# Fitting a nanobody to a site of aromatic rings and charged loops

A surface that mixes aromatic rings with charged loops poses two chemical problems. A binder must cover the nonpolar groups, yet also compensate the polar groups that it separates from water. Here that surface belonged to a protein from Muscinae flies, annotated as a single domain-containing protein.

Target sequence: MFHKQYIVAILLLALLAPTIKARDFQSYGHKKHPTLDDHCYFKDHNLTIKVNETIFPTNIEDYCYKMFCRRFEDDYVIDVSFCPGATLVCGKRDYSKPFPECCGICE

Starting nanobody: QVQLVETGGGLVQPGGSLRLSCTASGFTFSLRLMNWVRQAPGKGLEWLSGISGIFSITYYADSVKGRFTISRDNAKNTLYLQMNSLQPDDTAVYFCARLNNSVNSNGKDYWGQGTQVTVSS

Co-folded model of the target and the binder:
Amino acid sequence: MFHKQYIVAILLLALLAPTIKARDFQSYGHKKHPTLDDHCYFKDHNLTIKVNETIFPTNIEDYCYKMFCRRFEDDYVIDVSFCPGATLVCGKRDYSKPFPECCGICE
Amino acid sequence: QVQLVETGGGLVQPGGSLRLSCTASGFTFSLRLMNWVRQAPGKGLEWLSGISGIFSITYYADSVKGRFTISRDNAKNTLYLQMNSLQPDDTAVYFCARLNNSVNSNGKDYWGQGTQVTVSS
């Protein structure tokens, strides 16, 4: 999947600060909270995130993510950062810890 | 009871393609990281690919990256593996698995019965 928003942001960061390492994330729209203004809602784990705030859920099996709620035009969007692919192959995850510590360590 | 059932294996010529399916029951499929693993004749298990639950984040072993595509349909409780550019050394039994990847859990691994893929001219 090609994510134009992320590629532009990553390229700008690379030009301004070449030592900054790119991060993998995806954006998910249509996440307006059904009753709370200025909040995103992620129903699958009943997570509520205030606009412009970030959460690092812990103690959810198979769930190691950073989640950021923002507005984009008339929509509510959650940006989800996830572990690098290598950590799934080489190590076990620790879901009691926040992202990125929950990803595990490759040797 | 957790059940995983693979289908779609068979005989294919080198360069060919196959699509494997795995139907899951007995757990909330949409929340779980799911995996494909294979075992070639006389060899150990080789992890190939994984896909996270809700966000469907995909992961691949270097040996299959670019040739294999993992996907899922959470409404149908079904996991897929599209395999392209198959070669004789891809010959193996292919397993669908829900693997315990957590240091925090005494959870168990769950495996299907496997489906045979044979790549031969």

All structures and outcomes below were computed from models of the interface, not measured. Residues are numbered sequentially along each chain, rather than by an antibody scheme. Each trial made replacements in the reference, meaning the best nanobody so far, and was compared with it.

## Trial 1: I54→K/N101→M/N104→Y

I54→K/N101→M/N104→Y was predicted to weaken binding greatly. In CDR2, I54 had rested against target F42 and D44. In CDR3, N101 had hydrogen-bonded to target R93 and Y95, and N104 to D94 and Y95. The variant could not be placed reliably, so losing the asparagine amides was only one possible cause.

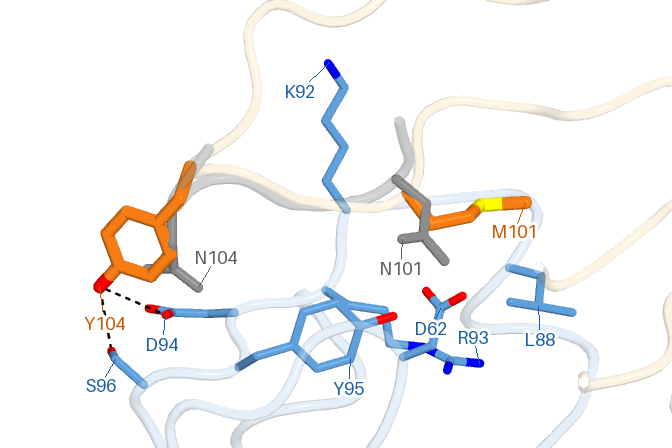
N101→M and N104→Y near target R93, D94 and Y95, with old side chains gray, new ones orange and target residues blue. These views use one predicted model apiece and draw its polar contacts as dashes; the text counts only contacts that most of the models share.

## Trial 2: L33→I/V103→R

With L33→I/V103→R, the nanobody was predicted to bind better and became the reference. I33 in CDR1 kept its backbone bond to target D62 and its contact with L88, while adding packing against D62. R103 in CDR3 extended the backbone pairing from target R93 to G91, and binder N101 gained a hydrogen bond to target D62. Either replacement could have supplied the benefit.

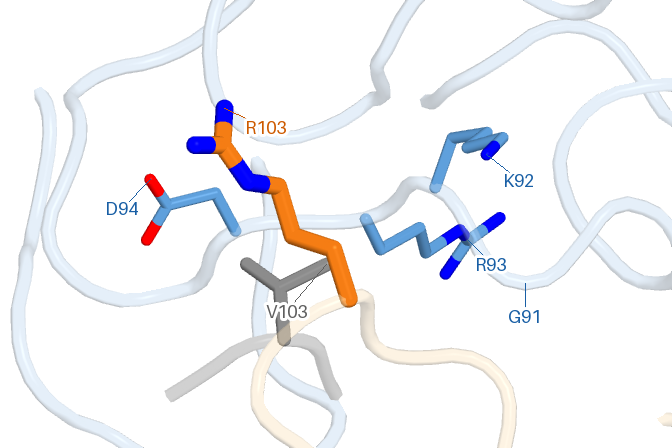
V103→R beside target G91, K92, R93 and D94.

## Trial 3: I57→V/R103→P

By the model, I57→V/R103→P made binding far less likely. The shorter V57 in CDR2 still touched target F82 but not Y65. P103 lost the backbone bonds to target G91 and R93. Proline has no backbone NH to donate, which plausibly disrupted that pairing.

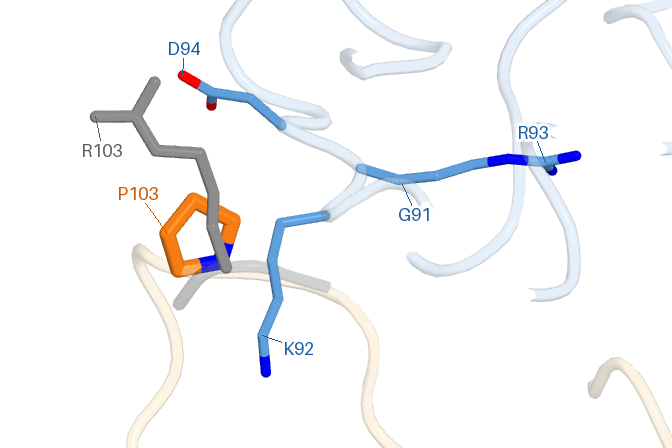
R103→P beside target G91 through D94.

## Trial 4: S52→D/I54→S/Y59→F

The CDR2 replacements S52→D/I54→S/Y59→F were predicted to strengthen binding and were carried forward. D52 preserved the hydrogen bond to target Y65, and F59 covered target F82, G85 and L88 as tyrosine had. Where isoleucine had merely touched target D44, S54 hydrogen-bonded to it, while contacting F42 and Y63. A hydroxyl may suit that carboxylate better than a hydrocarbon does, although its effect was not isolated.

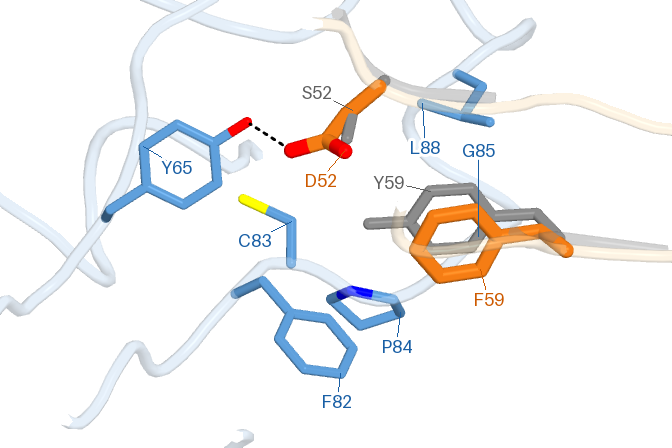
Y59→F and S52→D with target Y65, F82, G85 and L88.

## Trial 5: F55→M/N104→S

The F55→M/N104→S variant was predicted to bind worse. F55 in CDR2 had nestled among target Y28, F42, Y63, Y65, M67 and V80, a largely aromatic pocket suited to a phenyl ring. Neither M55 nor S104 held a stable contact, so both the pocket packing and the bond from N104 to target D94 disappeared.

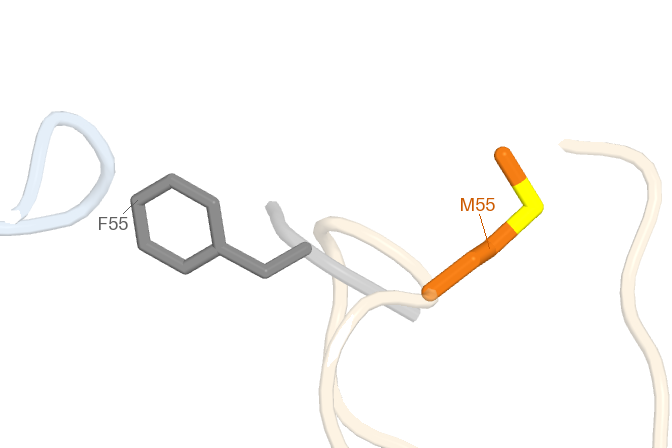
F55→M, with the old binder laid onto the new pose and no target residue close enough to draw.

## Trial 6: I33→V/N101→D/S102→N

I33→V/N101→D/S102→N left the nanobody far less likely to bind, by the model. In the reference, I33 and N101 both contacted target D62, and S102 bonded to the backbone of target R93. No dependable arrangement emerged for the variant. An acidic D101 might have been repelled by target D62, but there were no contacts to confirm this.

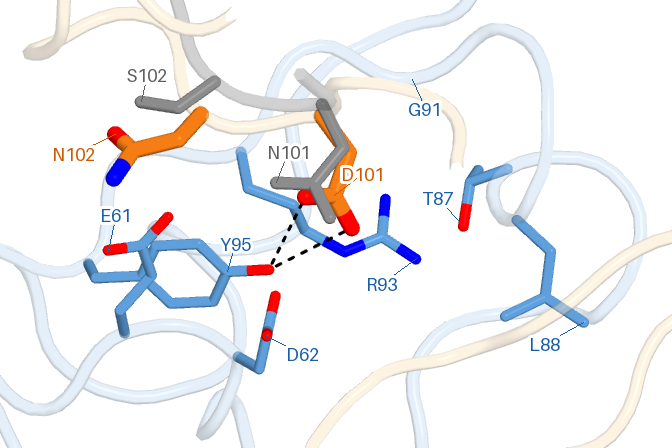
N101→D and S102→N near target E61, D62, R93 and Y95.

## Trial 7: F55→M/S102→E

F55→M/S102→E was predicted to weaken binding sharply. This time M55 stayed in the pocket, losing only target Y63. E102 gave up serine's bond to target R93 and brought a negative charge close to target E61, while neighbouring N101 lost its bonds to target D62 and K92. Repulsion may therefore have compounded a poorer pocket fit.

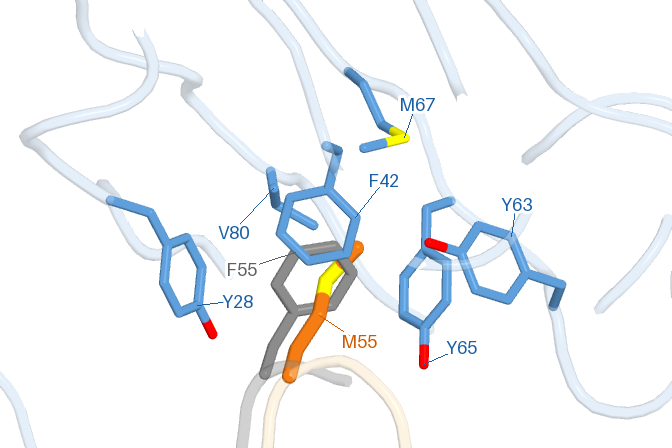
F55→M among target Y28, F42, Y63, Y65, M67 and V80.

## Trial 8: I33→L/S102→R

Weaker binding was predicted for I33→L/S102→R. Restoring leucine removed the packing against target D62, and R102 touched target Y95 without bonding to R93. Binder N101 again lost its bond to target D62. Since both glutamate and arginine had accompanied losses at position 102, size may have mattered there as well as charge.

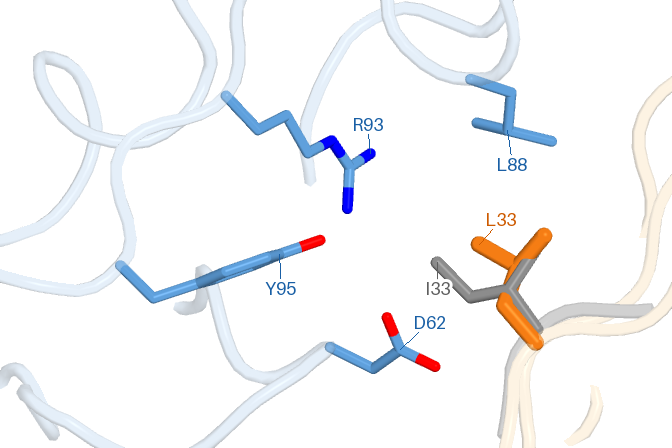
I33→L near target D62, L88, R93 and Y95.

## Trial 9: I57→T/R103→K

With I57→T/R103→K, the design was predicted to bind much worse. T57 still met target F82, though with a more polar side chain. K103 conserved the positive charge and the backbone pairing with target R93, but lost the bonds to G91 and K92. Binder F55 also lost its backbone bond to target Y28, so the disturbance involved both loops.

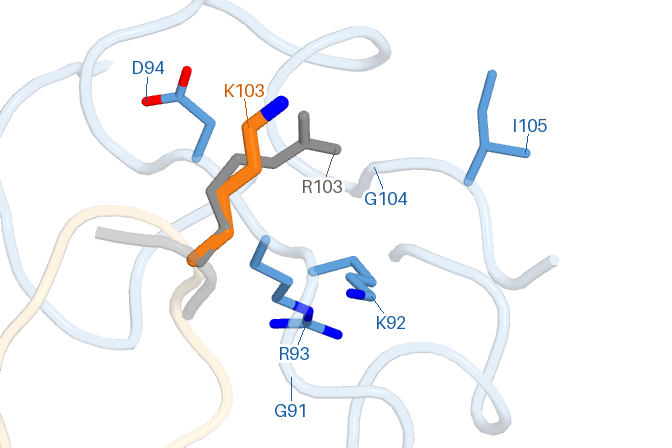
R103→K beside target G91, K92, R93 and D94.

## Trial 10: S54→T/R103→Y

The model rated S54→T/R103→Y far less likely to bind. T54 touched target D44 but, despite its hydroxyl, made no hydrogen bond to it. Y103 lay along target K92, R93 and D94 without arginine's bonds to G91 and K92. The added packing apparently did not repay the lost hydrogen bonds.

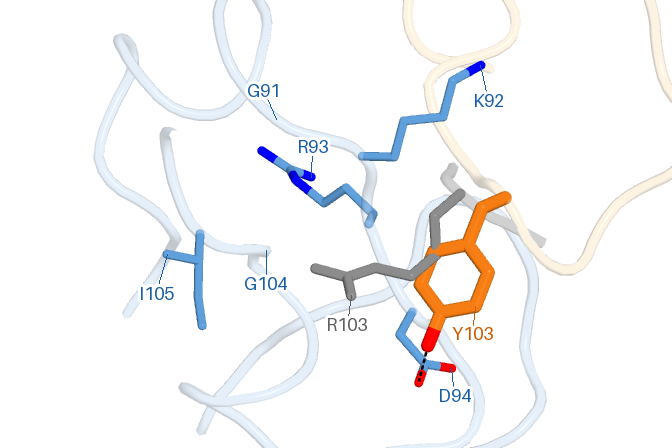
R103→Y alongside target G91 through D94.

## Trial 11: D52→F/S102→P

D52→F/S102→P was predicted to weaken binding severely. F52 traded the hydrogen bond to target Y65 for contact with the rings of F42, Y63, Y65 and F82. P102 only grazed target K92 and R93, and the nanobody shifted on the site. The bulky ring, the constrained proline backbone or both may have displaced it.

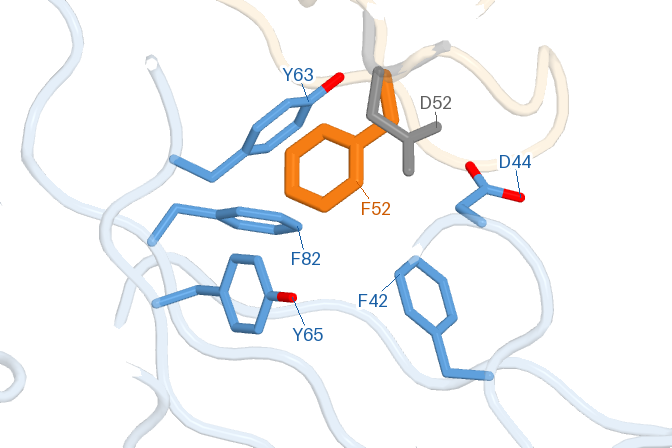
D52→F near target F42, Y63, Y65 and F82, with the old binder laid onto the new pose.

## Trial 12: R32→F/I57→M/N101→Y

Binding was far less likely with R32→F/I57→M/N101→Y, according to the model. R32 in CDR1 had formed salt bridges with target E61 and D62, which phenylalanine cannot do. Tyrosine may also have been too large for the place N101 held among target D62, L88, R93 and Y95. The variant's position was too uncertain to test either explanation.

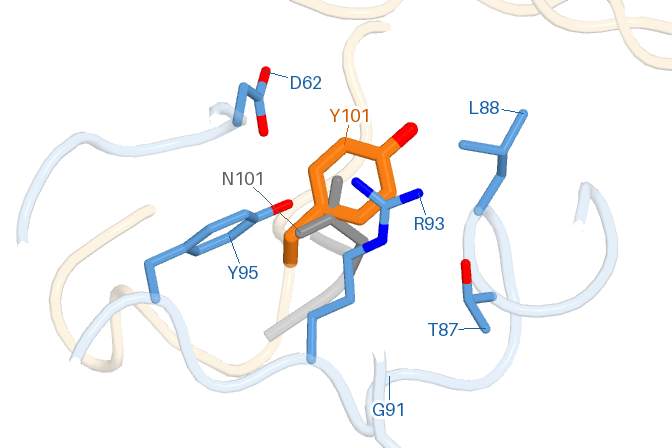
N101→Y near target D62, L88, R93 and Y95, with the variant laid onto the earlier design's pose.

## Trial 13: D52→V/R103→Q

The D52→V/R103→Q variant was predicted to bind far worse. V52, lacking a polar side chain, only brushed target D44 and Y65. Q103 paired with target R93 but no longer with G91. The nanobody moved, gaining framework contacts through V37 and W47 while I33 lost its bond to target D62.

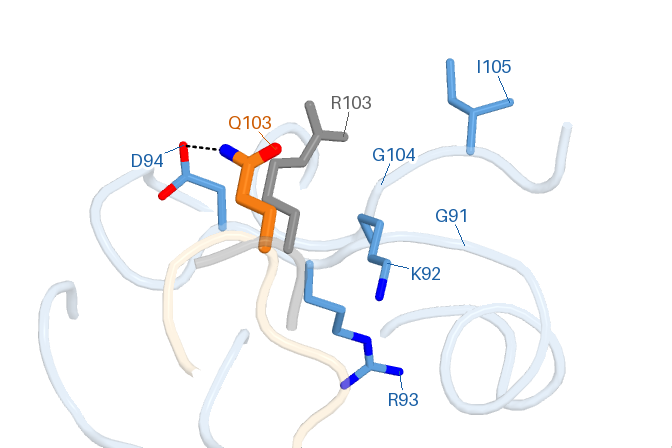
R103→Q next to target G91, K92, R93 and D94.

## Trial 14: S56→Y/S105→P

S56→Y/S105→P was predicted to strengthen binding, and this variant became the reference. Neither position 56 in CDR2 nor position 105 in CDR3 made lasting contact with the target, before or after. Binder S102 exchanged its hydrogen bond to target R93 for packing. The contacts did not explain the gain, though proline might have stiffened CDR3.

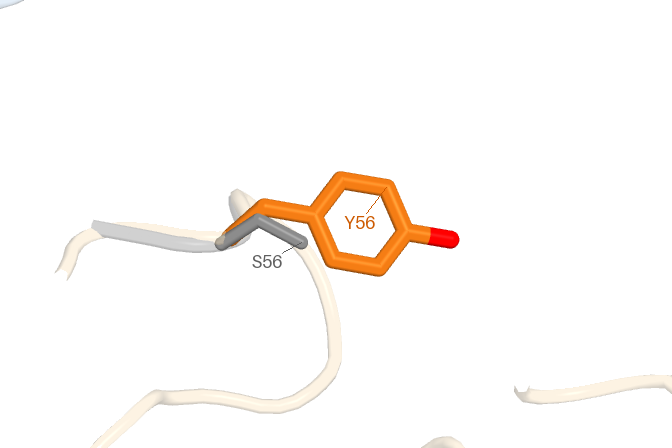
S56→Y, with no target residue near enough to draw.

## Trial 15: F55→V/R103→E

Much weaker binding was predicted for F55→V/R103→E. V55 remained in the pocket but no longer reached target Y63 or M67. E103 kept the contacts arginine had made in the reference, including backbone pairing with target G91 and R93. An underfilled pocket was a plausible cause, although the charge reversal could also have contributed.

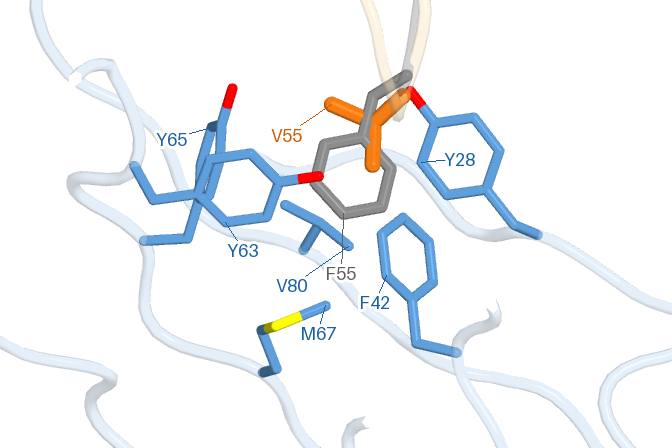
F55→V among target Y28, F42, Y63, Y65, M67 and V80.

## Trial 16: L31→H/D52→L/N101→E

By the model, L31→H/D52→L/N101→E was far less likely to bind. H31 in CDR1 added contact with target H45, but L52 could not hydrogen-bond to target Y65. E101 lost all of asparagine's hydrogen bonds and touched only target L88, while binder R32 lost its salt bridge to target E61. These polar losses probably outweighed the gains.

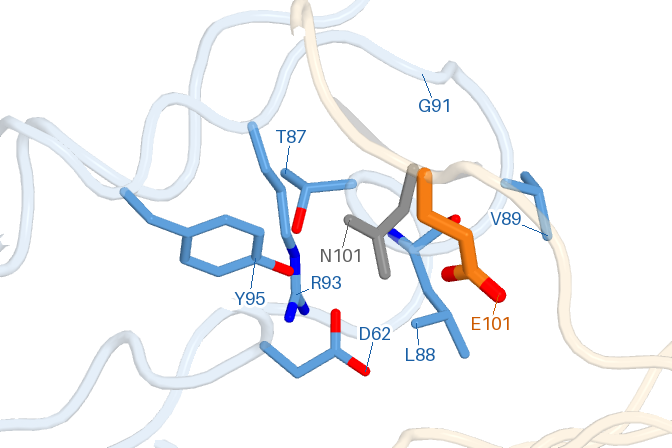
N101→E near target D62, L88, R93 and Y95.

## The resulting nanobody

The best design came from trial 14 and carried L33→I/S52→D/I54→S/S56→Y/Y59→F/V103→R/S105→P. It was predicted to bind far better than the starting nanobody, with a confidently modelled interface.

Final sequence: QVQLVETGGGLVQPGGSLRLSCTASGFTFSLRIMNWVRQAPGKGLEWLSGIDGSFYITFYADSVKGRFTISRDNAKNTLYLQMNSLQPDDTAVYFCARLNNSRNPNGKDYWGQGTQVTVSS

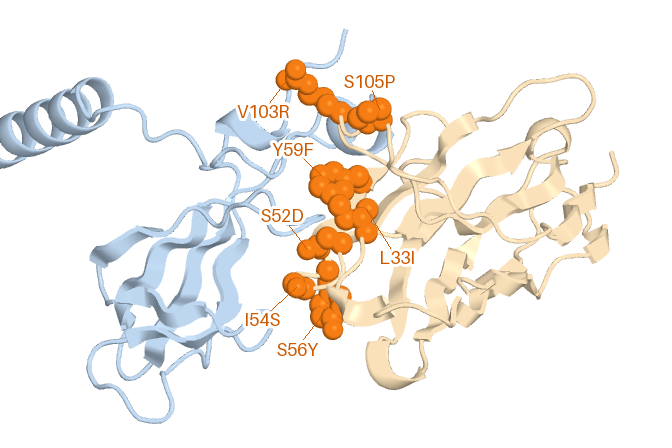
The whole final complex, with the target pale blue, the binder pale orange and side chains that differ from the start as orange spheres.

## What this target wants from a binder

In CDR2, the predictions favored a phenyl ring at 55 to fill the aromatic pocket, with nonpolar I57 and F59 covering target F82. Beside them, small polar residues, D52 and S54, hydrogen-bonded to target Y65 and D44, respectively. In CDR1, the favored design placed a positive R32 against target E61 and a branched I33 against target D62 and L88.

In CDR3, the predictions favored a neutral amide at 101 linking target D62 and Y95, a small serine at 102 and arginine at 103, with the loop's backbone paired along target G91 to R93.

They disfavored designs with nonpolar residues at 52, methionine or valine at 55, acidic or bulky residues at 101, charged residues at 102, or proline at 102 or 103. Because replacements were always tested in groups, these preferences remain inferences about each position.